# Substitutions in a nanobody against a bacterial cold-shock protein

Target, a bacterial cold-shock protein: MATGVVKWFDGRKGYGFIMGPGGQDVFVHYSALVCDGFKVLRQGQEVEYDMHSTSKGLQALAVRALKRRATTAASQV

Starting binder, a nanobody (VHH): QVQLVESGGGLVQPGGSLRLSCAASGITFIYNAVGWYRQAPGKQRELVARSLQPGVTEYADSVKGRFTISRDNDKSTVYLQMNSLKPEDTAVYYCNIEEPLFTGGGTENSWGQGTQVTVSS

Predicted structure:
């Protein structure tokens, strides 16, 4: 289980990247999101995830948003 | 390796319909933008329709309202339903899969061999 900050997420294509340990790109597809709400991520959102090394690079699975505590963008609290 | 097999092309009269299919293998289909391009003699290959994530599609202006793209992720297959066909739709239609790279934000494209669609009386 790793934590990271969403680098960017393209809402039309349904994928993006998390900034992983050491600033590494970690690919995230919307199908990997584990939540009941909208399956979308926002730039700067803190997440926890299972990091998998694949032949194409690092990929995030079982991605969960970390509640508001880590974000600086969208929250008033 | 990724392989794409198109089918469903042929000769049809103006106003007719065809349904193209493209079966993909060697890929995790759900991650990819999939779609159809076409190339008429003497013209550049152009986008016809593209399916991105669920509910997100793109169409060339010339085919809007007449063509419908759909996909069946369980069968790794993308379809193009072509209605109200016109002579201007005559072209070789190519299946395309755009696979995201896991670094740098780039993509890698794979293409089928193409299927001929001819609209003529």
């Amino acid at each position: 289980m790793a934590t990271g900050v969403v680098k960017w997420f393209d809402g039309r294509k349904g994928y993006g990247f998390i900034m992983g340990p050491g600033g590494q790109d970690v690919f995230v597809h919307y199908s990997a999101l584990v939540c009941d709400g909208f399956k979308v991520l926002r730039q700067g959102q803190e997440v926890e995830y299972d990091m998998h090394s694949t032949s194409k690079g690092l990929q995030a699975l079982a991605v969960r948003a970390l509640k508001r505590r880590a974000t600086t963008a969208a929250s008033q609290v | 390796q990724v392989q794409l097999v198109e089918s469903g092309g042929g000769l049809v009269q103006p106003g007719g319909s065809l349904r193209l299919s493209c079966a993909a293998s060697g890929i995790t289909f759900i991650y990819n933008a999939v779609g159809w391009y076409r190339q008429a003699p003497g013209k550049q290959r152009e986008l016809v329709a593209r399916s991105l994530q669920p509910g997100v599609t793109e169409y060339a202006d010339s085919v809007k309202g007449r063509f419908t793209i759909s996909r069946d992720n369980d069968k790794s297959t993308v379809y193009l339903q072509m209605n109200s066909l016109k002579p201007e739709d005559t072209a070789v239609y190519y299946c395309n899969i755009e696979e995201p790279l896991f670094t740098g934000g780039g993509t890698e494209n794979s293409w089928g061999q193409g299927t001929q669609v001819t609209v003529s009386s």

The site was a β-sheet face of the target, with exposed aromatics (W8, Y15, F17, F27) bordered by charged residues (K7, R12, K13, D25, K56). The nanobody's CDR1 lay by target H29, its CDR2 by R12 and K13, and its CDR3 across the sheet. Residues are numbered sequentially along each chain, not by an antibody scheme.

All structures and binding effects here came from computation rather than experiment. Each mutant was built on and compared with the current lead, initially the starting binder.

## Y31N

Once Y31N was made in CDR1, the binder was predicted to grip the target more loosely than the current lead did. The tyrosine had rested against target H29 and hydrogen-bonded to Q59. The mutant could not be placed reliably, but asparagine probably lacked the reach and ring surface to do both jobs. Y31 stayed.

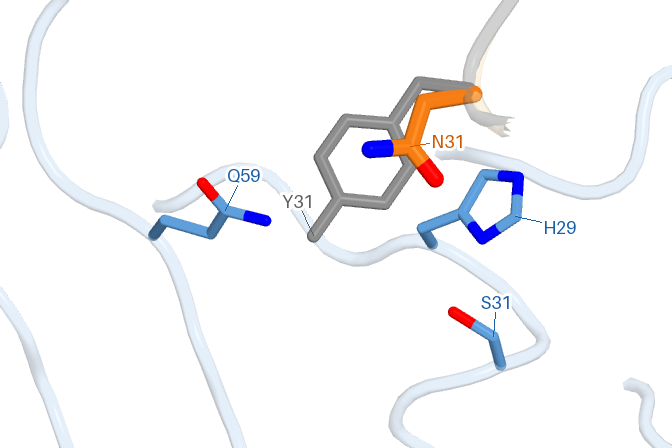
Y31N beside target H29, S31 and Q59, with the old side chain gray, the new one orange and target residues blue. Dashes in these pictures mark polar contacts in a single prediction; a bond that most other predictions lack is treated as absent in the text.

## L101N

The binder was modified through L101N in CDR3, and its predicted affinity rose. Leucine had only grazed target F17 and F27, and asparagine just brushed F17.

The larger changes lay elsewhere. Binder Y31 met target F27, binder P100 met F17, and the backbone of binder G105 hydrogen-bonded to W8. Binder E99 lost its salt bridge to target K56, binder F102 left Q59, and binder G104 lost its backbone bond to D25. Replacing an underused hydrophobic side chain may have let the loop settle better on the aromatics. This mutant became the current lead.

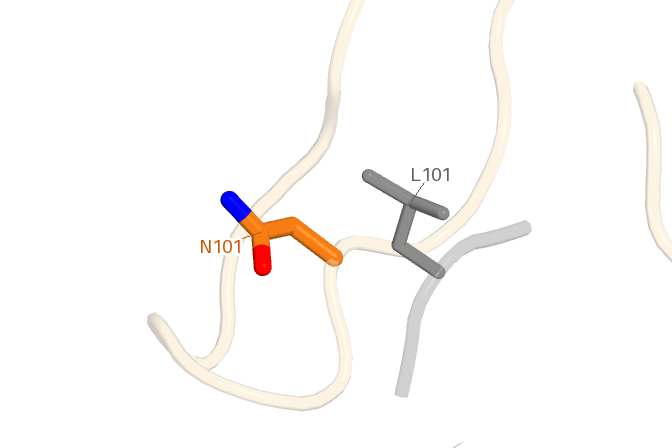
L101N, with no target residue close enough to be drawn.

## G106Y

Modeled next was G106Y in CDR3, which appeared to impair binding. The glycine had made glancing contact with target W8 and F17. A ring might seem a good partner for these aromatics, but no dependable pose emerged, perhaps because the loop needed glycine's flexibility. The substitution was dropped.

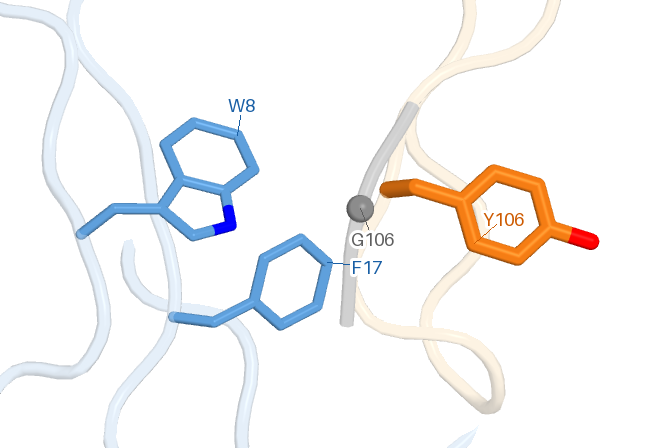
G106Y beside target W8 and F17.

## G105K

With G105K in CDR3, the binder was expected to hold the target far more loosely than the current lead did. The glycine's backbone had hydrogen-bonded to target W8. The mutant's pose was uncertain, though adding a side chain may have disturbed that close approach. G105 was retained.

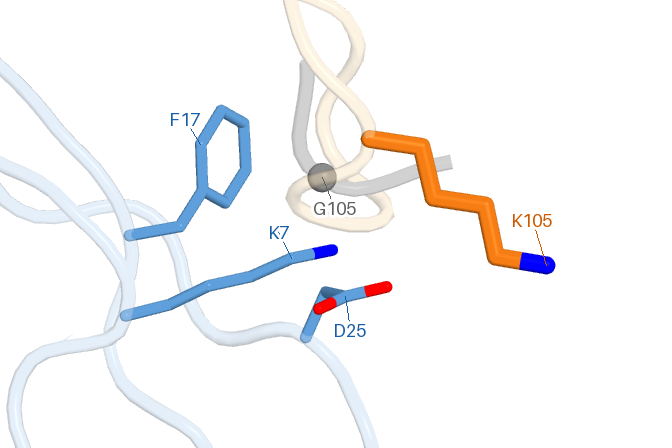
G105K laid onto the earlier design's pose, beside target K7, F17 and D25.

## G104T

Changing CDR3 through G104T raised the computed affinity. In the current lead, this position made a backbone hydrogen bond to target K7, and threonine preserved it. The new contact was nearby, between binder F102 and target L58. Threonine restricts a backbone more than glycine does, so it may have steadied a useful loop shape. The mutant became the current lead, carrying L101N and G104T.

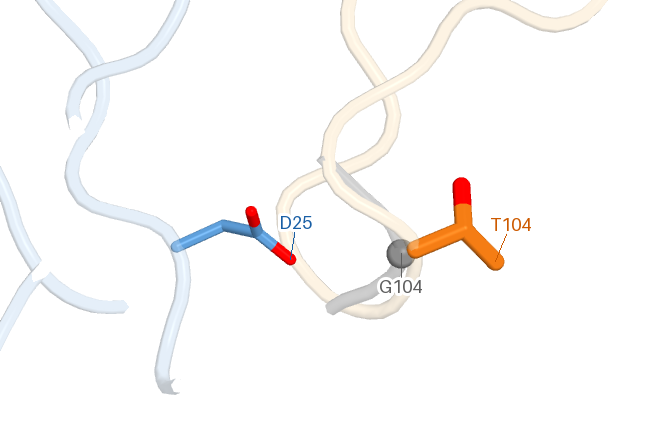
G104T beside target D25.

## G106A

When G106A was modeled, it appeared to impair binding severely. Glycine's light touch on target W8 and F17 gave way to a complex that could not be positioned with confidence. Alanine adds only a methyl group, which suggested a need for glycine's backbone angles or for no side chain at all. The current lead stood.

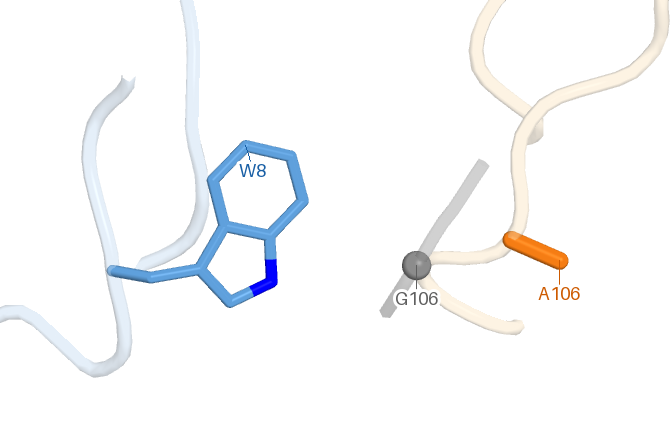
G106A beside target W8.

## T107P

Once T107P was made in CDR3, the predicted grip was much looser than the current lead's. Threonine had lain against target W8, whereas the mutant had no trustworthy pose. Proline removes the backbone NH and locks a backbone angle, either of which could have distorted the loop. T107 stayed.

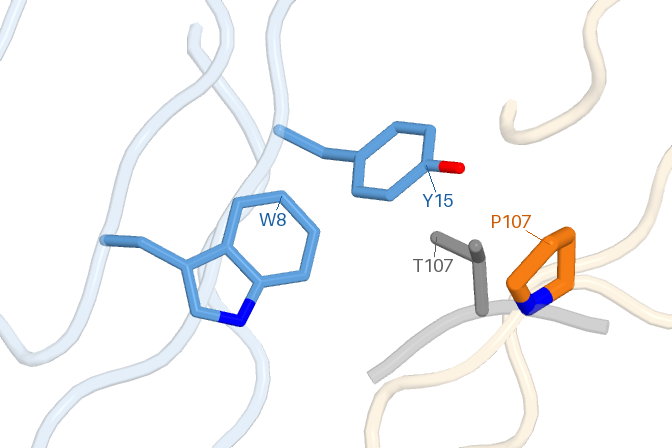
T107P beside target W8 and Y15.

## A33I

The binder was altered through A33I in CDR1, and its modeled affinity rose. Alanine had made no consistent contact, while isoleucine reached target K13 and Y15. A lysine's hydrocarbon stem and a tyrosine ring both suit a nonpolar partner, so the larger side chain probably filled unused space. A33I joined L101N and G104T in the current lead.

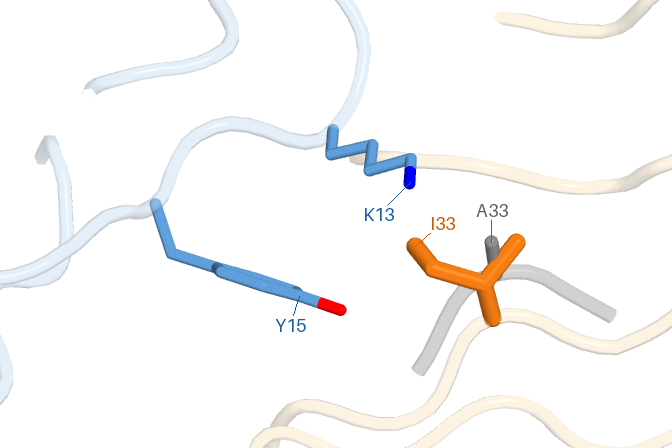
A33I beside target K13 and Y15.

## F102L

The model of F102L, in CDR3, pointed to weaker binding. Phenylalanine had nestled against target F27, K56, G57 and L58. Leucine traded L58 for F17 while keeping the rest, and binder E98 gained a hydrogen bond to target Y15. A flat ring probably matched this patch better than a branched chain did. F102 was kept.

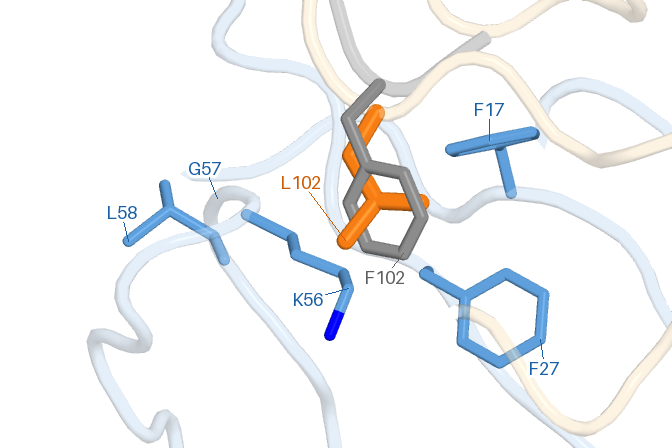
F102L among target F17, F27, K56, G57 and L58.

## G106S

With G106S, the binder was predicted to grip far more loosely than the current lead did. Serine lost glycine's faint contacts with target W8 and F17 and made no lasting ones. Binder P54 met target Y30 and binder T107 met Y15, without compensating. Large, small and polar replacements had all fared worse, consistent with a structural role for G106, which remained.

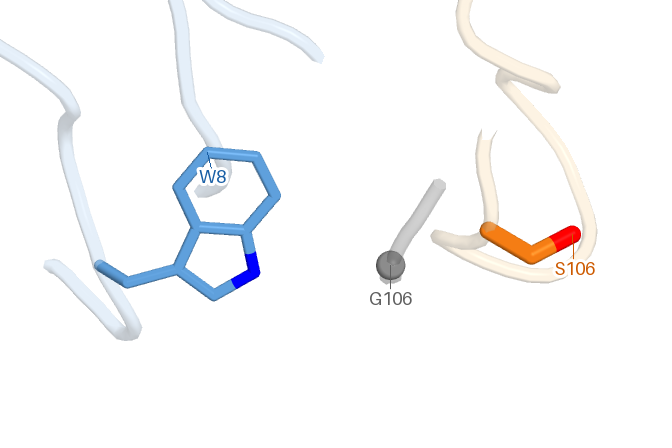
G106S beside target W8.

## V56I

CDR2 was modified through V56I, and predicted affinity held about steady. Valine had only skimmed target R12, while the longer isoleucine pressed against it. Binder E98 also hydrogen-bonded to target Y15. Binder L52 and E58 already engaged R12, so further coverage may have added little. The substitution was not carried forward.

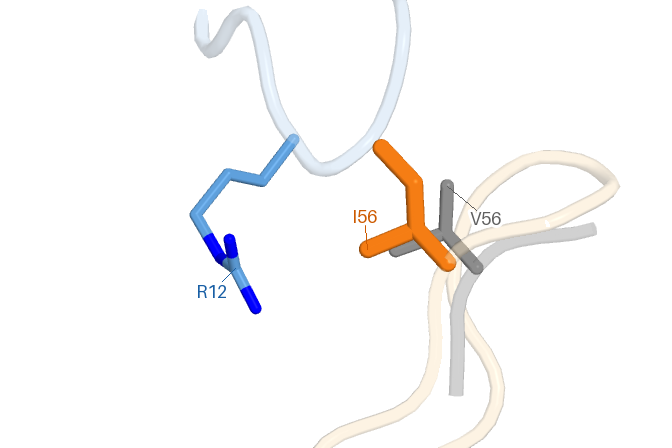
V56I beside target R12.

## G105Y

Modeled in this case was G105Y, and it appeared to weaken binding greatly. In the current lead, the glycine's backbone hydrogen-bonded to target W8 and D25. Tyrosine hydrogen-bonded to K7 and D25 and lay against K7, W8 and F17. Binder I30, P54 and V56 also gained contacts, with target H29, Y30 and R12 respectively.

However, binder Y31 lost target F27, binder I33 lost Y15, and binder P100 lost F17. The ring seemed to win its own contacts by shifting the binder away from the central aromatics. The mutant was set aside.

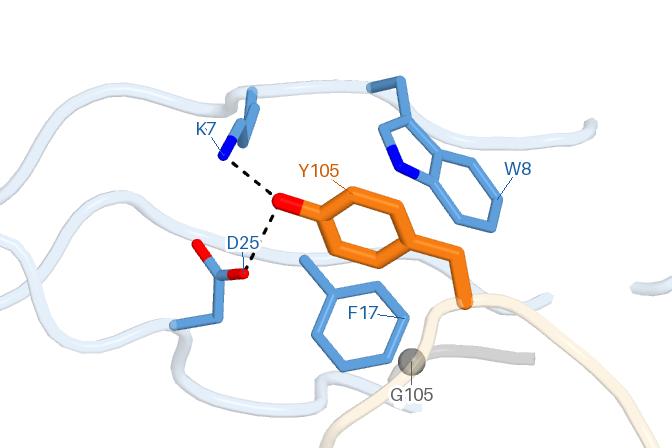
G105Y beside target K7, W8, F17 and D25, with the old binder laid onto the new pose.

## L52I

Once L52I was made in CDR2, the expected hold on the target was far weaker. Leucine had contacted both target R12 and K13, but isoleucine kept only K13. Binder E58 also stopped nestling against R12, while binder T107 gained target Y15. The two isomers differ in where they branch, so shape probably mattered more than hydrophobicity. L52 stayed.

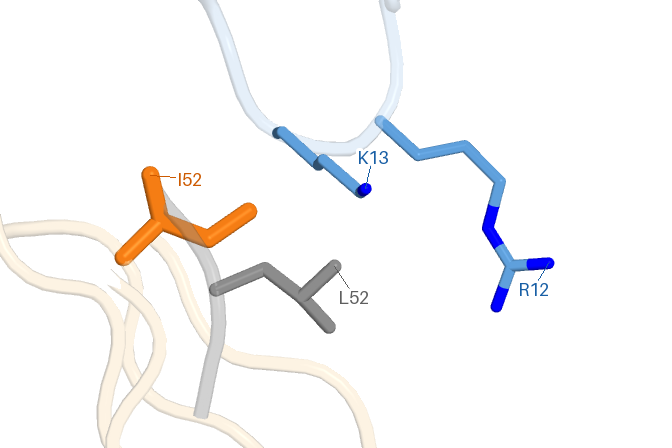
L52I beside target R12 and K13.

## G105T

Modifying the binder through G105T made its computed affinity fall sharply. Threonine leaned on target F17 and D25 but lost glycine's backbone bonds to W8 and D25. Binder I30, Y31 and P54 gained contacts with target H29, Q59 and Y30, respectively.

As with tyrosine, binder I33 lost target Y15 and binder P100 lost F17. The backbone bond from binder T104 to target K7 went too. Together with G105K and G105Y, this suggested that a side chain here kept the loop from seating properly. G105 remained.

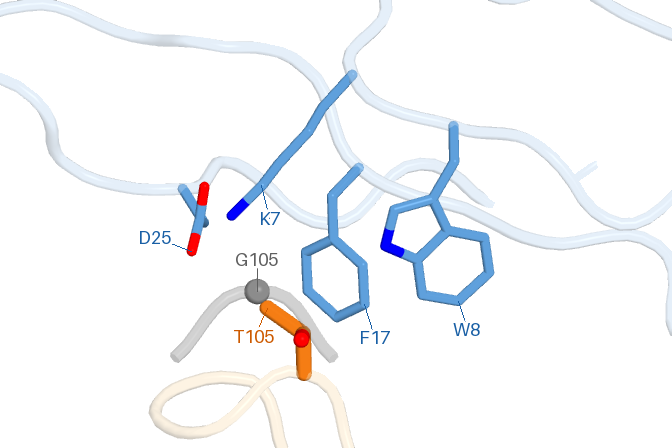
G105T beside target K7, W8, F17 and D25.

## E98Y

When E98Y was modeled in CDR3, it appeared to damage binding heavily. Glutamate had formed a salt bridge with target K13, which neutral tyrosine cannot do. The mutant's placement was unreliable, so lost charge and added bulk could not be told apart as causes. E98 was retained.

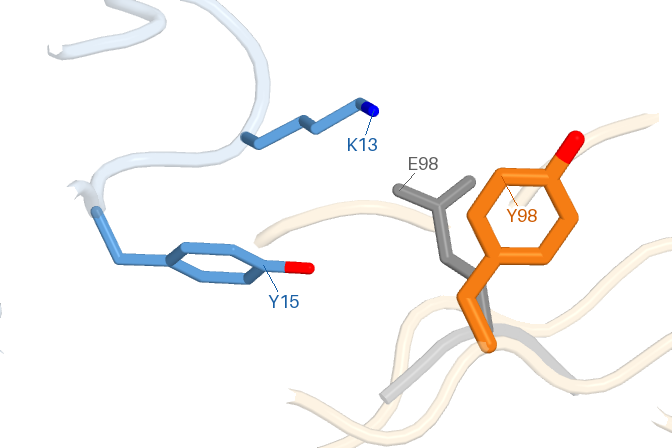
E98Y laid onto the earlier design's pose, beside target K13 and Y15.

## P100L

With P100L in CDR3, the predicted grip was much looser than the current lead's. Proline had sat against target Y15, F17 and F27, and leucine yielded no credible pose. Proline's compact ring suits aromatic faces and also fixes the backbone, and leucine probably replaced neither function. P100 stayed.

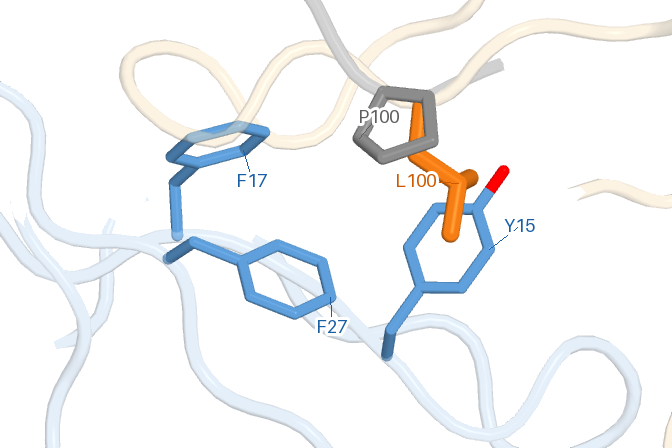
P100L laid onto the earlier design's pose, beside target Y15, F17 and F27.

## F102W

The binder was modified through F102W, and its predicted affinity fell. Tryptophan kept phenylalanine's contacts with target F27, K56, G57 and L58 and added Q59. Binder P54 gained target Y30, while binder E98 and T107 gained Y15. These contacts did not explain the decline. Since the smaller leucine had also fared worse, phenylalanine may have offered the best size and shape, and it was kept.

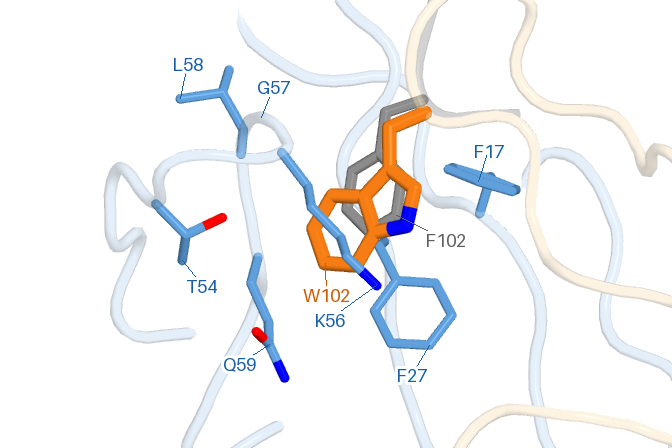
F102W among target F17, F27, T54, K56, G57, L58 and Q59.

## What the predictions favor against this target

The best design combined A33I, L101N and G104T. It was predicted to bind far better than the starting nanobody, although confidence in its modeled interface was only moderate.

Final binder: QVQLVESGGGLVQPGGSLRLSCAASGITFIYNIVGWYRQAPGKQRELVARSLQPGVTEYADSVKGRFTISRDNDKSTVYLQMNSLKPEDTAVYYCNIEEPNFTTGGTENSWGQGTQVTVSS

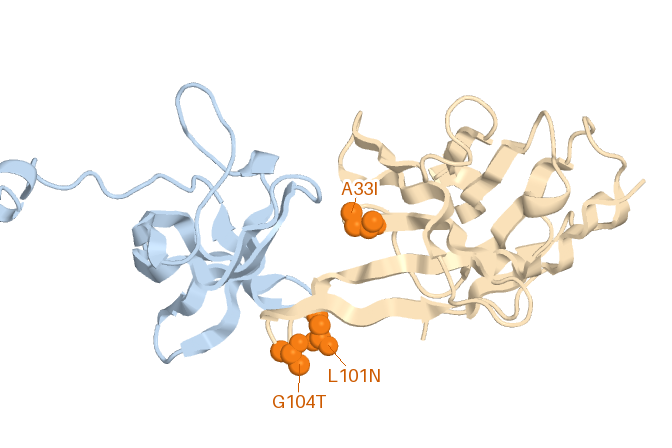
The whole final complex, with the target pale blue, the binder pale orange and side chains that differ from the start as orange spheres.

The predictions favored close-fitting cover for the target's aromatic face. On the binder, that meant proline at 100 over target Y15, F17 and F27, phenylalanine at 102 between F27 and the K56–L58 stretch, tyrosine at 31 by F27, H29 and Q59, and isoleucine at 33 against K13 and Y15.

At the target's basic R12–K13 loop, the models favored acidic partners and a well-shaped hydrophobic one. Binder E98 paired with K13, binder E58 paired with R12, and binder L52 lay against both. Binder Q53 added hydrogen bonds to the backbone of target G11 and R12, though neither it nor E58 was varied.

In CDR3, the predictions preferred asparagine at 101, threonine at 104 and 107, and glycine at 105 and 106, an arrangement that let the backbone hydrogen-bond to target K7, W8 and D25. They argued against side chains at 105 or 106, proline at 107, trading away the charge at 98, and even conservative swaps at 52 or 102. Above all, they discouraged gaining new contacts at the cost of the existing fit on the target's aromatics.